Designing a minibinder for an archaeal KOW domain protein

An aspartate stands out at this binding site, its negative charge set between a second aspartate and a patch of tyrosine and leucine. It belongs to the target, a KOW domain-containing protein from unclassified Euryarchaeota, and the sequence shown may be just one domain.

The target sequence: MTALADEIVSLTKGSRYRIESMETRERTKVTKGIFRGYATIGTDDAILVELDESHQELKGKLRLIPLHVVLAVDILEQVPGDAPKVEKHGTMYG

The starting design, a 74-residue helical minibinder: SRREEVRAYYEAFEELVEAGDLRAAYRVYRILLREYGVLFSRKARRYFSIYRQMQRAAEEGDYERARELRRQLQ

The predicted pose of the binder on its target:
């Protein structure tokens, strides 16, 4: 297994993603929004996504997507990591 | 750095899986997932979902189910 860090995909809180997930064996669902972290539902981990305007009246609501149904993740807008982070002064960027 | 931390944990994870230490591998898997946001392959995600179900079944005393789930991990 490669040790190249830039090949390991990490989701960043606050970044915007397009997530394709299974709904049935033959149907997928697309979720677009801001990644807010992971949560646990029973024995499953899930992605927390704050829905964007493409979800119309659901904008701003949180969607939980079980990890086992996630098929693909597209990066729409990447922000810096969340800690330690100072949005006003940039020592956290360098 | 954060990138270096992810790489180190990921290498440790791979070594633990190769050694068959699933309990330790699962702990590192959880750190990478929850602390660093790493999105593992679908195969890995399914594998550790089954592992967690197995742990839960054993904790609840459902040893027949735990053994069935353990067989699926082989």

All structures here, and all verdicts on whether binding rises, falls or holds, are computed rather than measured.

The aspartate is target Asp45. At the start it forms salt bridges with binder Arg30 and Arg34 on helix 2 and Arg52 on helix 3, while the loop between those helices makes backbone hydrogen bonds to target Val9 and Leu11. Each variant is built from and compared with the best design so far, called the reference.

What does Arg30Ile/Arg34Ala do on helix 2?

Prediction: It destabilizes the complex, and the starting design remains the reference. Both arginines pair with target Asp45, and Arg34 also hydrogen bonds to target Thr40. Isoleucine and alanine can do neither, which may explain the loss, though the variant cannot be placed reliably on the target.

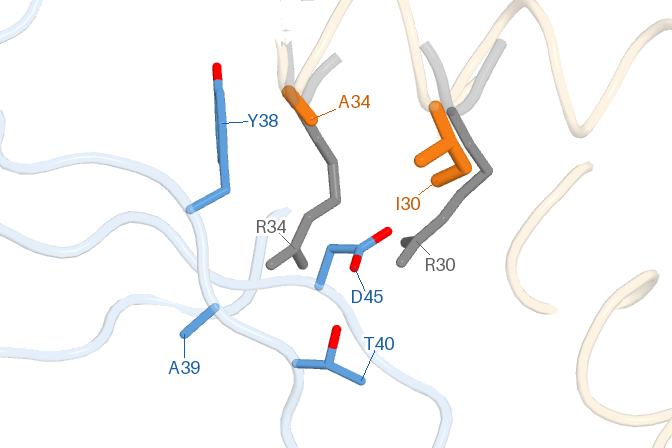
Arg30Ile/Arg34Ala on the reference pose, with old side chains in gray, new ones in orange, and target Tyr38, Ala39, Thr40 and Asp45 in blue. Dashes in these pictures mark polar contacts in a single prediction; only those that persist from model to model count as bonds in the text.

How does Leu33Ile, on the same helix, fare?

Prediction: The variant underperforms in silico and is dropped. Binder Leu33 rests against target Tyr38, Asp45 and Leu67. With isoleucine, no dependable binding arrangement emerges. The two side chains are the same size, so branching closer to the backbone may spoil the fit.

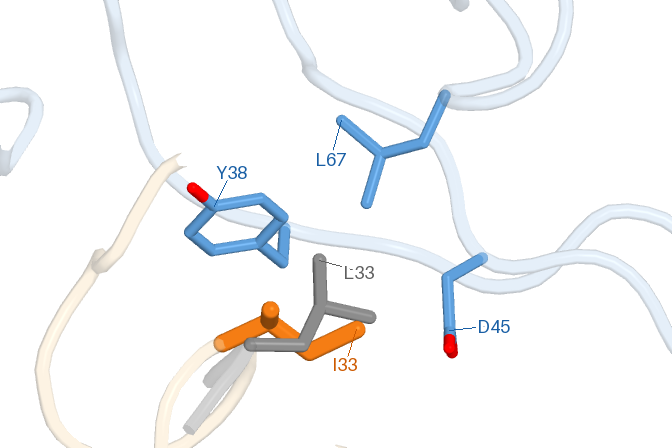
Leu33Ile beside target Tyr38, Asp45 and Leu67.

What about Glu11Met/Gly37Asn, in helix 1 and the loop?

Prediction: The pair is predicted to stabilize the complex and becomes the reference. Binder position 11 has no persistent target contact before or after. Asn37 keeps glycine's backbone hydrogen bond to target Leu11 and adds a side chain that lies against target Phe35. Nearby, binder Val38 gains a backbone hydrogen bond to target Tyr38, while binder Leu39 and Arg46 now meet target Leu11 and His68, respectively. A better seated loop is a plausible cause, but the two substitutions are not separated.

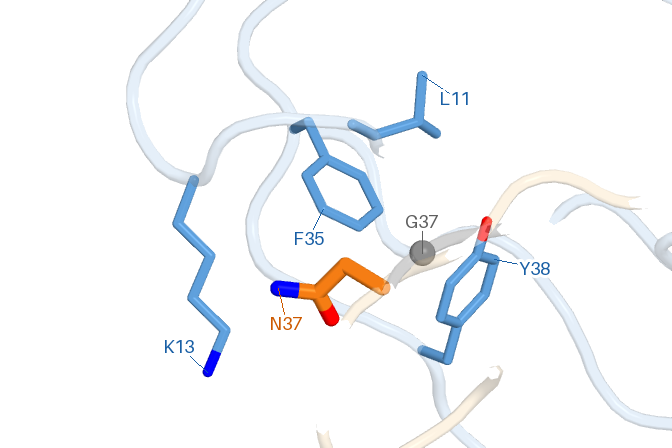
Gly37Asn with target Leu11, Lys13, Phe35 and Tyr38.

What happens with Ser41His, further along the loop?

Prediction: Computed binding is about the same, so serine stays. Neither side chain holds a lasting contact with the target, which fits the lack of effect.

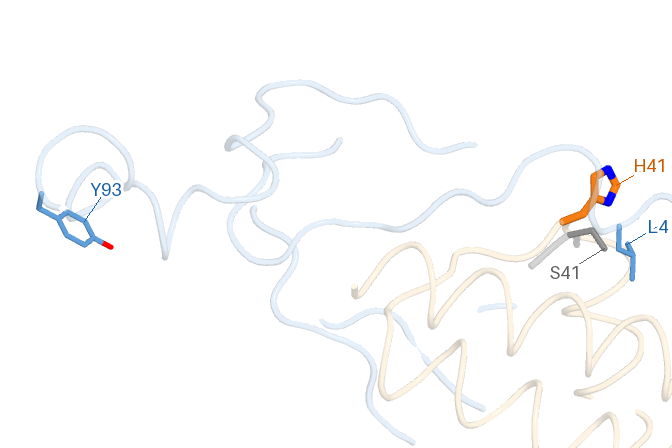
Ser41His with target Leu4 and Tyr93.

What does Ser49His do on helix 3?

Prediction: This variant outperforms the reference in silico and replaces it. Like serine, histidine hydrogen bonds to target Asp44 and sits against target His68. The partners are unchanged, so they do not explain the gain by themselves. The larger ring may cover more of that surface while still offering the aspartate a hydrogen bond donor.

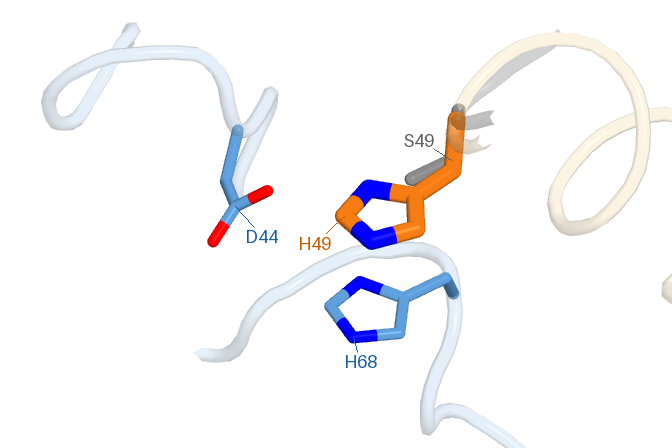
Ser49His beside target Asp44 and His68.

How does Arg46Ile, a helical turn away, compare?

Prediction: The two designs are roughly level, and Arg46 is retained. Arginine leans on target His68, whereas isoleucine only grazes it. Binder Gln53 picks up hydrogen bonds to target Thr43 and Asp44, which may make up the difference.

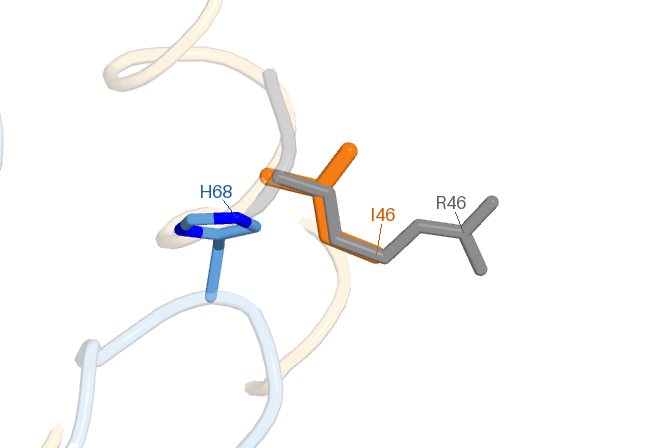
Arg46Ile next to target His68.

What comes of Leu39Ala/Arg46Ala, in the loop and helix 3?

Prediction: The result is a large predicted loss, and neither substitution is kept. Ala39 preserves the backbone bond to target Val9 and the contact with target Leu11, but no longer reaches target Val73. Ala46 loses target His68, and binder His49 loses its bond to target Asp44, although binder Arg34 regains a salt bridge to target Asp45. Since position 46 tolerates isoleucine, the shortened hydrophobic side chain at 39 is a reasonable suspect, but either substitution could contribute.

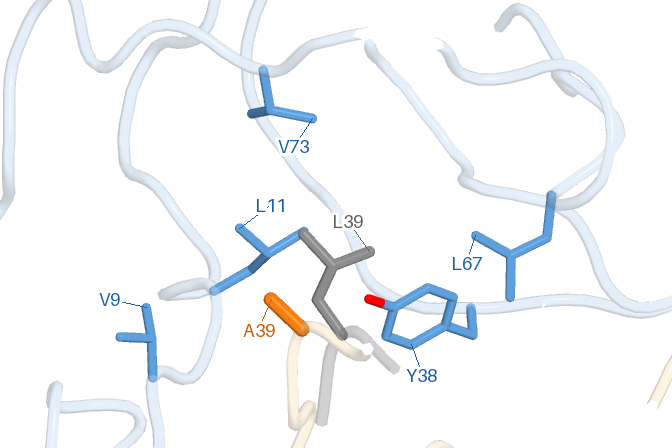
Leu39Ala among target Val9, Leu11, Tyr38, Leu67 and Val73.

What is the effect of Arg34Asn on helix 2?

Prediction: Modelled binding hardly moves, and the reference stands. The arginine's hydrogen bond to target Thr40 goes, and asparagine merely brushes target Tyr38. Other binder arginines appear to compensate: Arg30 takes up the bond to Thr40, and Arg52 pairs with target Asp45.

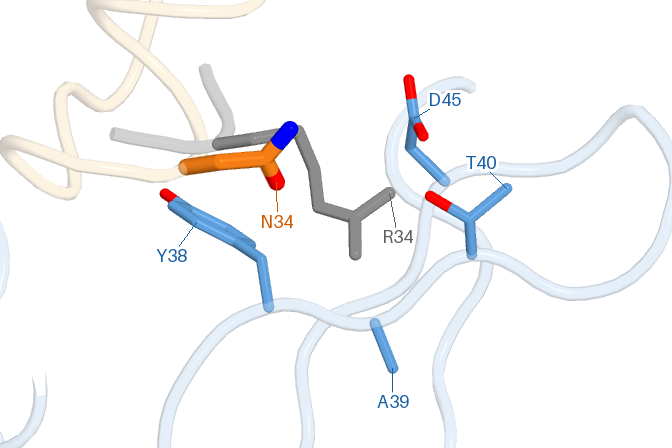
Arg34Asn with target Tyr38, Ala39, Thr40 and Asp45.

How does Arg30Lys/His49Asp, spanning helices 2 and 3, turn out?

Prediction: It is predicted to destabilize the complex sharply and is set aside. Lys30 maintains the salt bridge to target Asp45, and binder Arg34 adds another. Asp49 still touches target His68, but the hydrogen bond to target Asp44 gives way to two negative charges close together. That repulsion is the likeliest explanation, though the lysine is not tested alone.

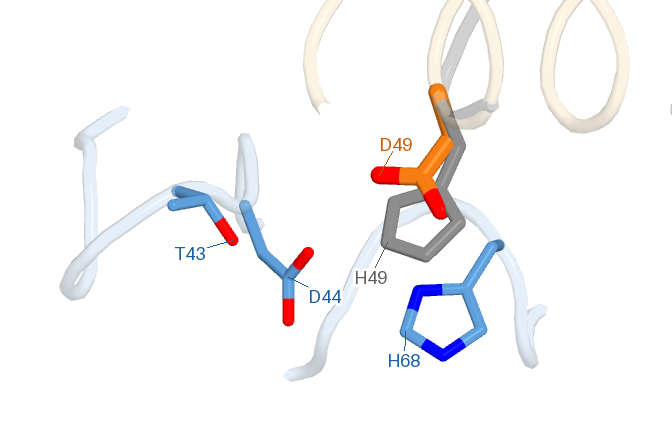
His49Asp near target Thr43, Asp44 and His68, with the reference binder overlaid on the variant's pose.

What about Arg34Leu/Leu39Met, in helix 2 and the loop?

Prediction: The pair underperforms in silico, leaving the reference in place. Leu34 gives up the bond to target Thr40, which binder Arg30 again takes over, and scarcely reaches target Tyr38. Met39 keeps its links to target Val9 and Leu11 but loses target Val73. Both variants that alter Leu39 lose that contact, suggesting that leucine's shape matters, although each carries a second substitution.

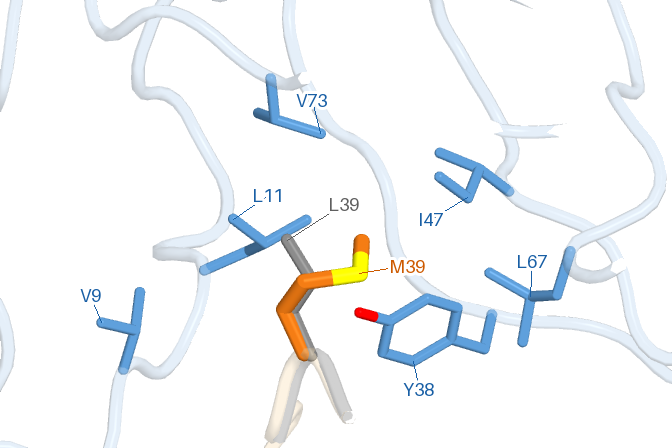
Leu39Met among target Val9, Leu11, Tyr38, Ile47, Leu67 and Val73.

What does Leu33Gln/Asn37Gly do in the same region?

Prediction: A large predicted loss follows, and the variant is discarded. Gln33 still meets target Tyr38 and Leu67 but not Asp45. Gly37 keeps the backbone bond to target Leu11 and loses target Phe35. Binder Arg52 gains a hydrogen bond to the backbone of target Thr43. Placing a polar amide against hydrophobic neighbours and stripping a side chain from the loop may both be costly.

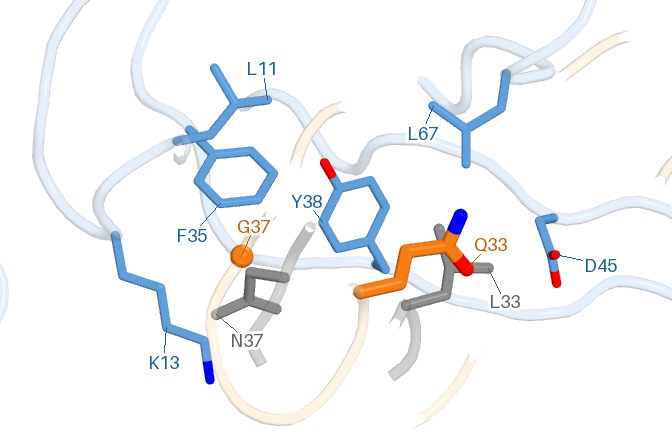
Leu33Gln/Asn37Gly with target Leu11, Lys13, Phe35, Tyr38, Asp45 and Leu67.

How does Met11Arg fare on helix 1?

Prediction: It is essentially neutral in silico, so methionine remains. Neither residue engages the target consistently. This indifference hints that Gly37Asn matters more than Glu11Met in their shared gain, though it does not test the effect of removing the original glutamate.

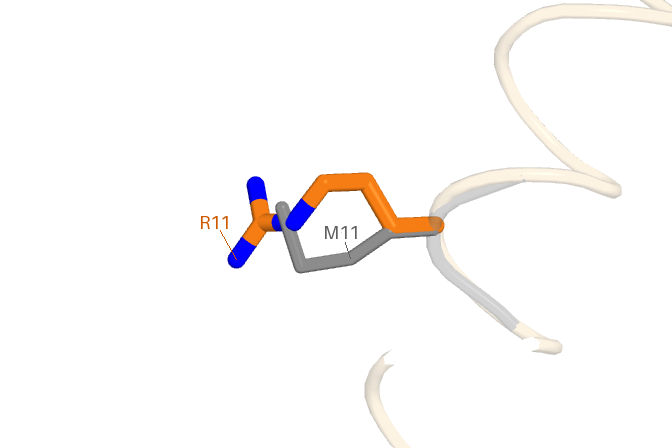
Met11Arg, with the reference binder overlaid on the variant's pose and no target residue near enough to draw.

What happens with Phe48Met on helix 3?

Prediction: This is a predicted gain, and the variant becomes the reference. Neither phenylalanine nor methionine has a sustained target contact, so there is no direct explanation. Binder Tyr26 does gain a hydrogen bond to target Asp45, perhaps because the flexible methionine lets the binder's helices settle differently.

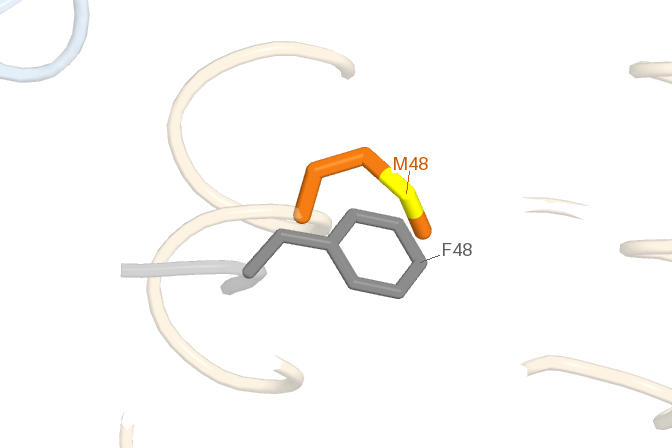
Phe48Met, with no target residue close enough to show.

What is the effect of Leu33Pro on helix 2?

Prediction: The modelled complex is strongly destabilized, and leucine stays. In place of the leucine's contacts with target Tyr38, Asp45 and Leu67, there is no trustworthy bound structure to inspect. Proline lacks the backbone hydrogen that a helix uses for bonding, so it probably distorts this stretch.

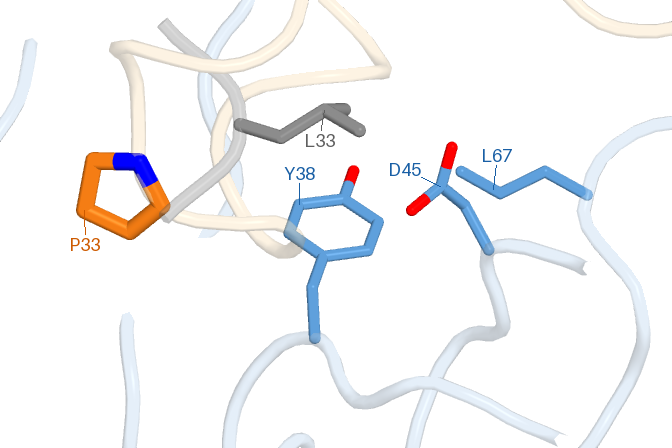
Leu33Pro on the reference pose, with target Tyr38, Asp45 and Leu67.

How does Leu33Met compare?

Prediction: It underperforms the reference by a wide margin in silico and is not adopted. Methionine touches the same three target residues as leucine. Elsewhere, binder Tyr36 loses its backbone hydrogen bond to target Ser10, while binder Arg2 pairs with target Asp82 and binder Arg30 presses against target Asp45. The longer side chain may disturb the end of helix 2, but these contacts do not account well for so large a loss.

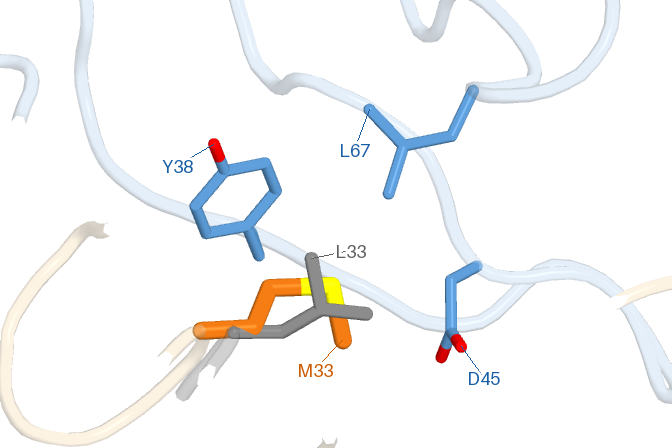
Leu33Met beside target Tyr38, Asp45 and Leu67.

What about Arg2His, at the beginning of helix 1?

Prediction: Expected binding is largely unchanged, and the reference holds. Neither the reference's arginine nor the new histidine has a regular partner on the target, so there seems to be little to lose.

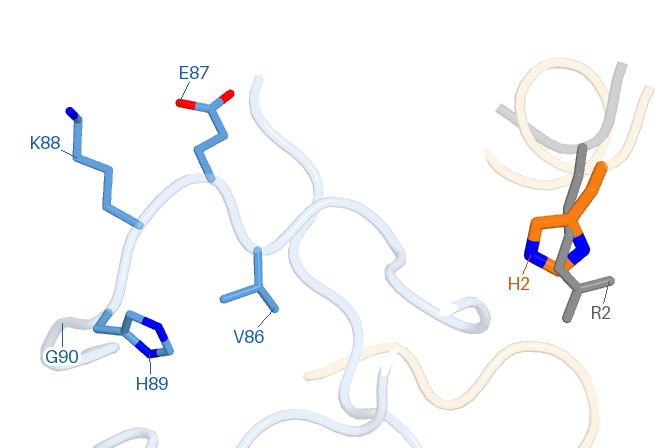
Arg2His with target Val86, Glu87, Lys88, His89 and Gly90.

What does Tyr10Phe do on the same helix?

Prediction: The variant performs about equally in silico, and tyrosine is kept. Both rings lie against target Ile8, which suggests that the ring supplies the contact and the hydroxyl adds little.

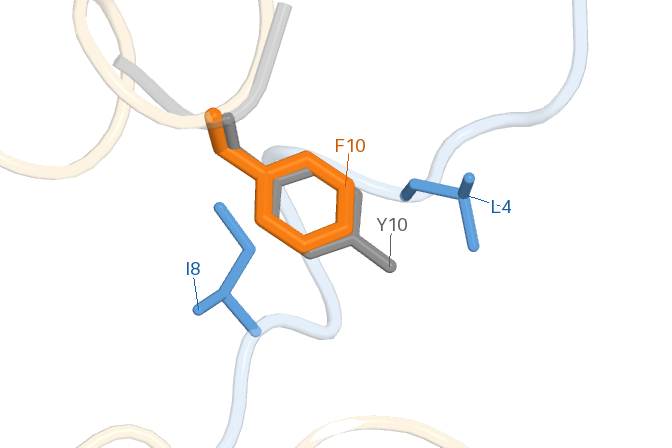
Tyr10Phe near target Leu4 and Ile8.

How does Leu33Arg turn out on helix 2?

Prediction: It is predicted to destabilize the complex severely and is dropped. The variant's position on the target is too uncertain to read contacts from. Arginine could in principle pair with target Asp45, but a long, charged side chain probably fits poorly where leucine also covers target Tyr38 and Leu67.

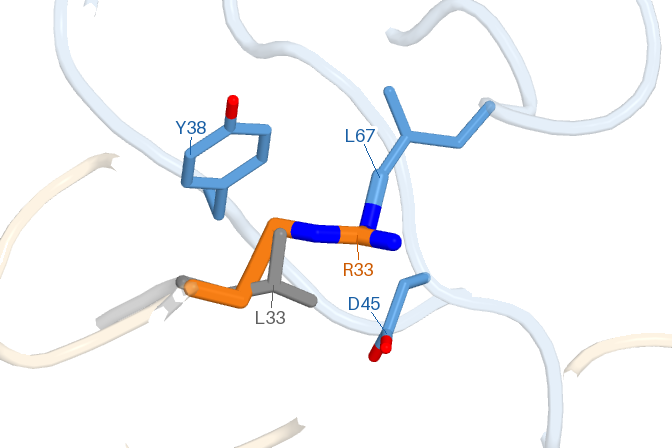
Leu33Arg beside target Tyr38, Asp45 and Leu67.

The best design overall carries Glu11Met/Gly37Asn/Phe48Met/Ser49His. It far outperforms the starting design in silico, and its interface is predicted with confidence.

The final sequence: SRREEVRAYYMAFEELVEAGDLRAAYRVYRILLREYNVLFSRKARRYMHIYRQMQRAAEEGDYERARELRRQLQ

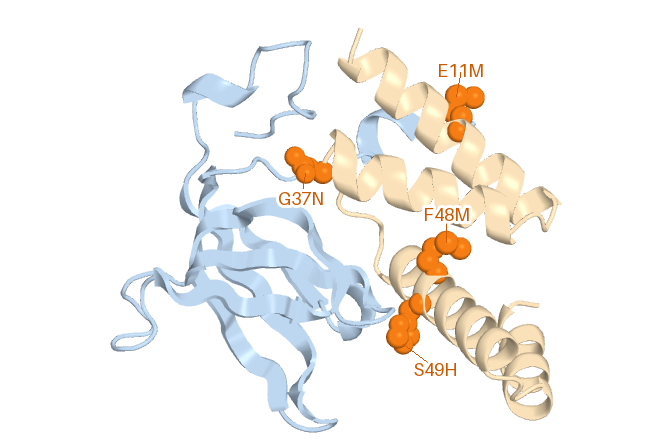
The whole final complex, with the target in pale blue, the binder in pale orange and the side chains that differ from the start as orange spheres.

For this target, the predictions favor leucine at binder position 33, set against target Tyr38, Asp45 and Leu67. Even isoleucine and methionine underperform there, so shape seems to count as well as hydrophobicity. They also favor a loop whose backbone bonds to target Val9, Leu11 and Tyr38, with binder Asn37 against target Phe35 and binder Leu39 reaching target Val73, although the evidence for those two side chains comes from paired substitutions.

Opposite the aspartates, the predictions favor hydrogen bond donors and positive charge. Binder His49 bonds to target Asp44 and His68 in the final model, while binder Tyr26 and Arg30 engage target Asp45. Methionine at binder position 48 appears to help indirectly. Either tyrosine or phenylalanine at binder position 10 serves against target Ile8. Binder Arg45 holds the backbone of target Leu67 and Val70, though no variant tests it.

Binder positions 2, 11, 34, 41 and 46 each accept a single substitution with little predicted effect. The changes to avoid, on this evidence, are replacing Leu33 and, less certainly, removing Arg30 and Arg34 together, giving up the contact with target Val73, or placing a negative charge beside target Asp44.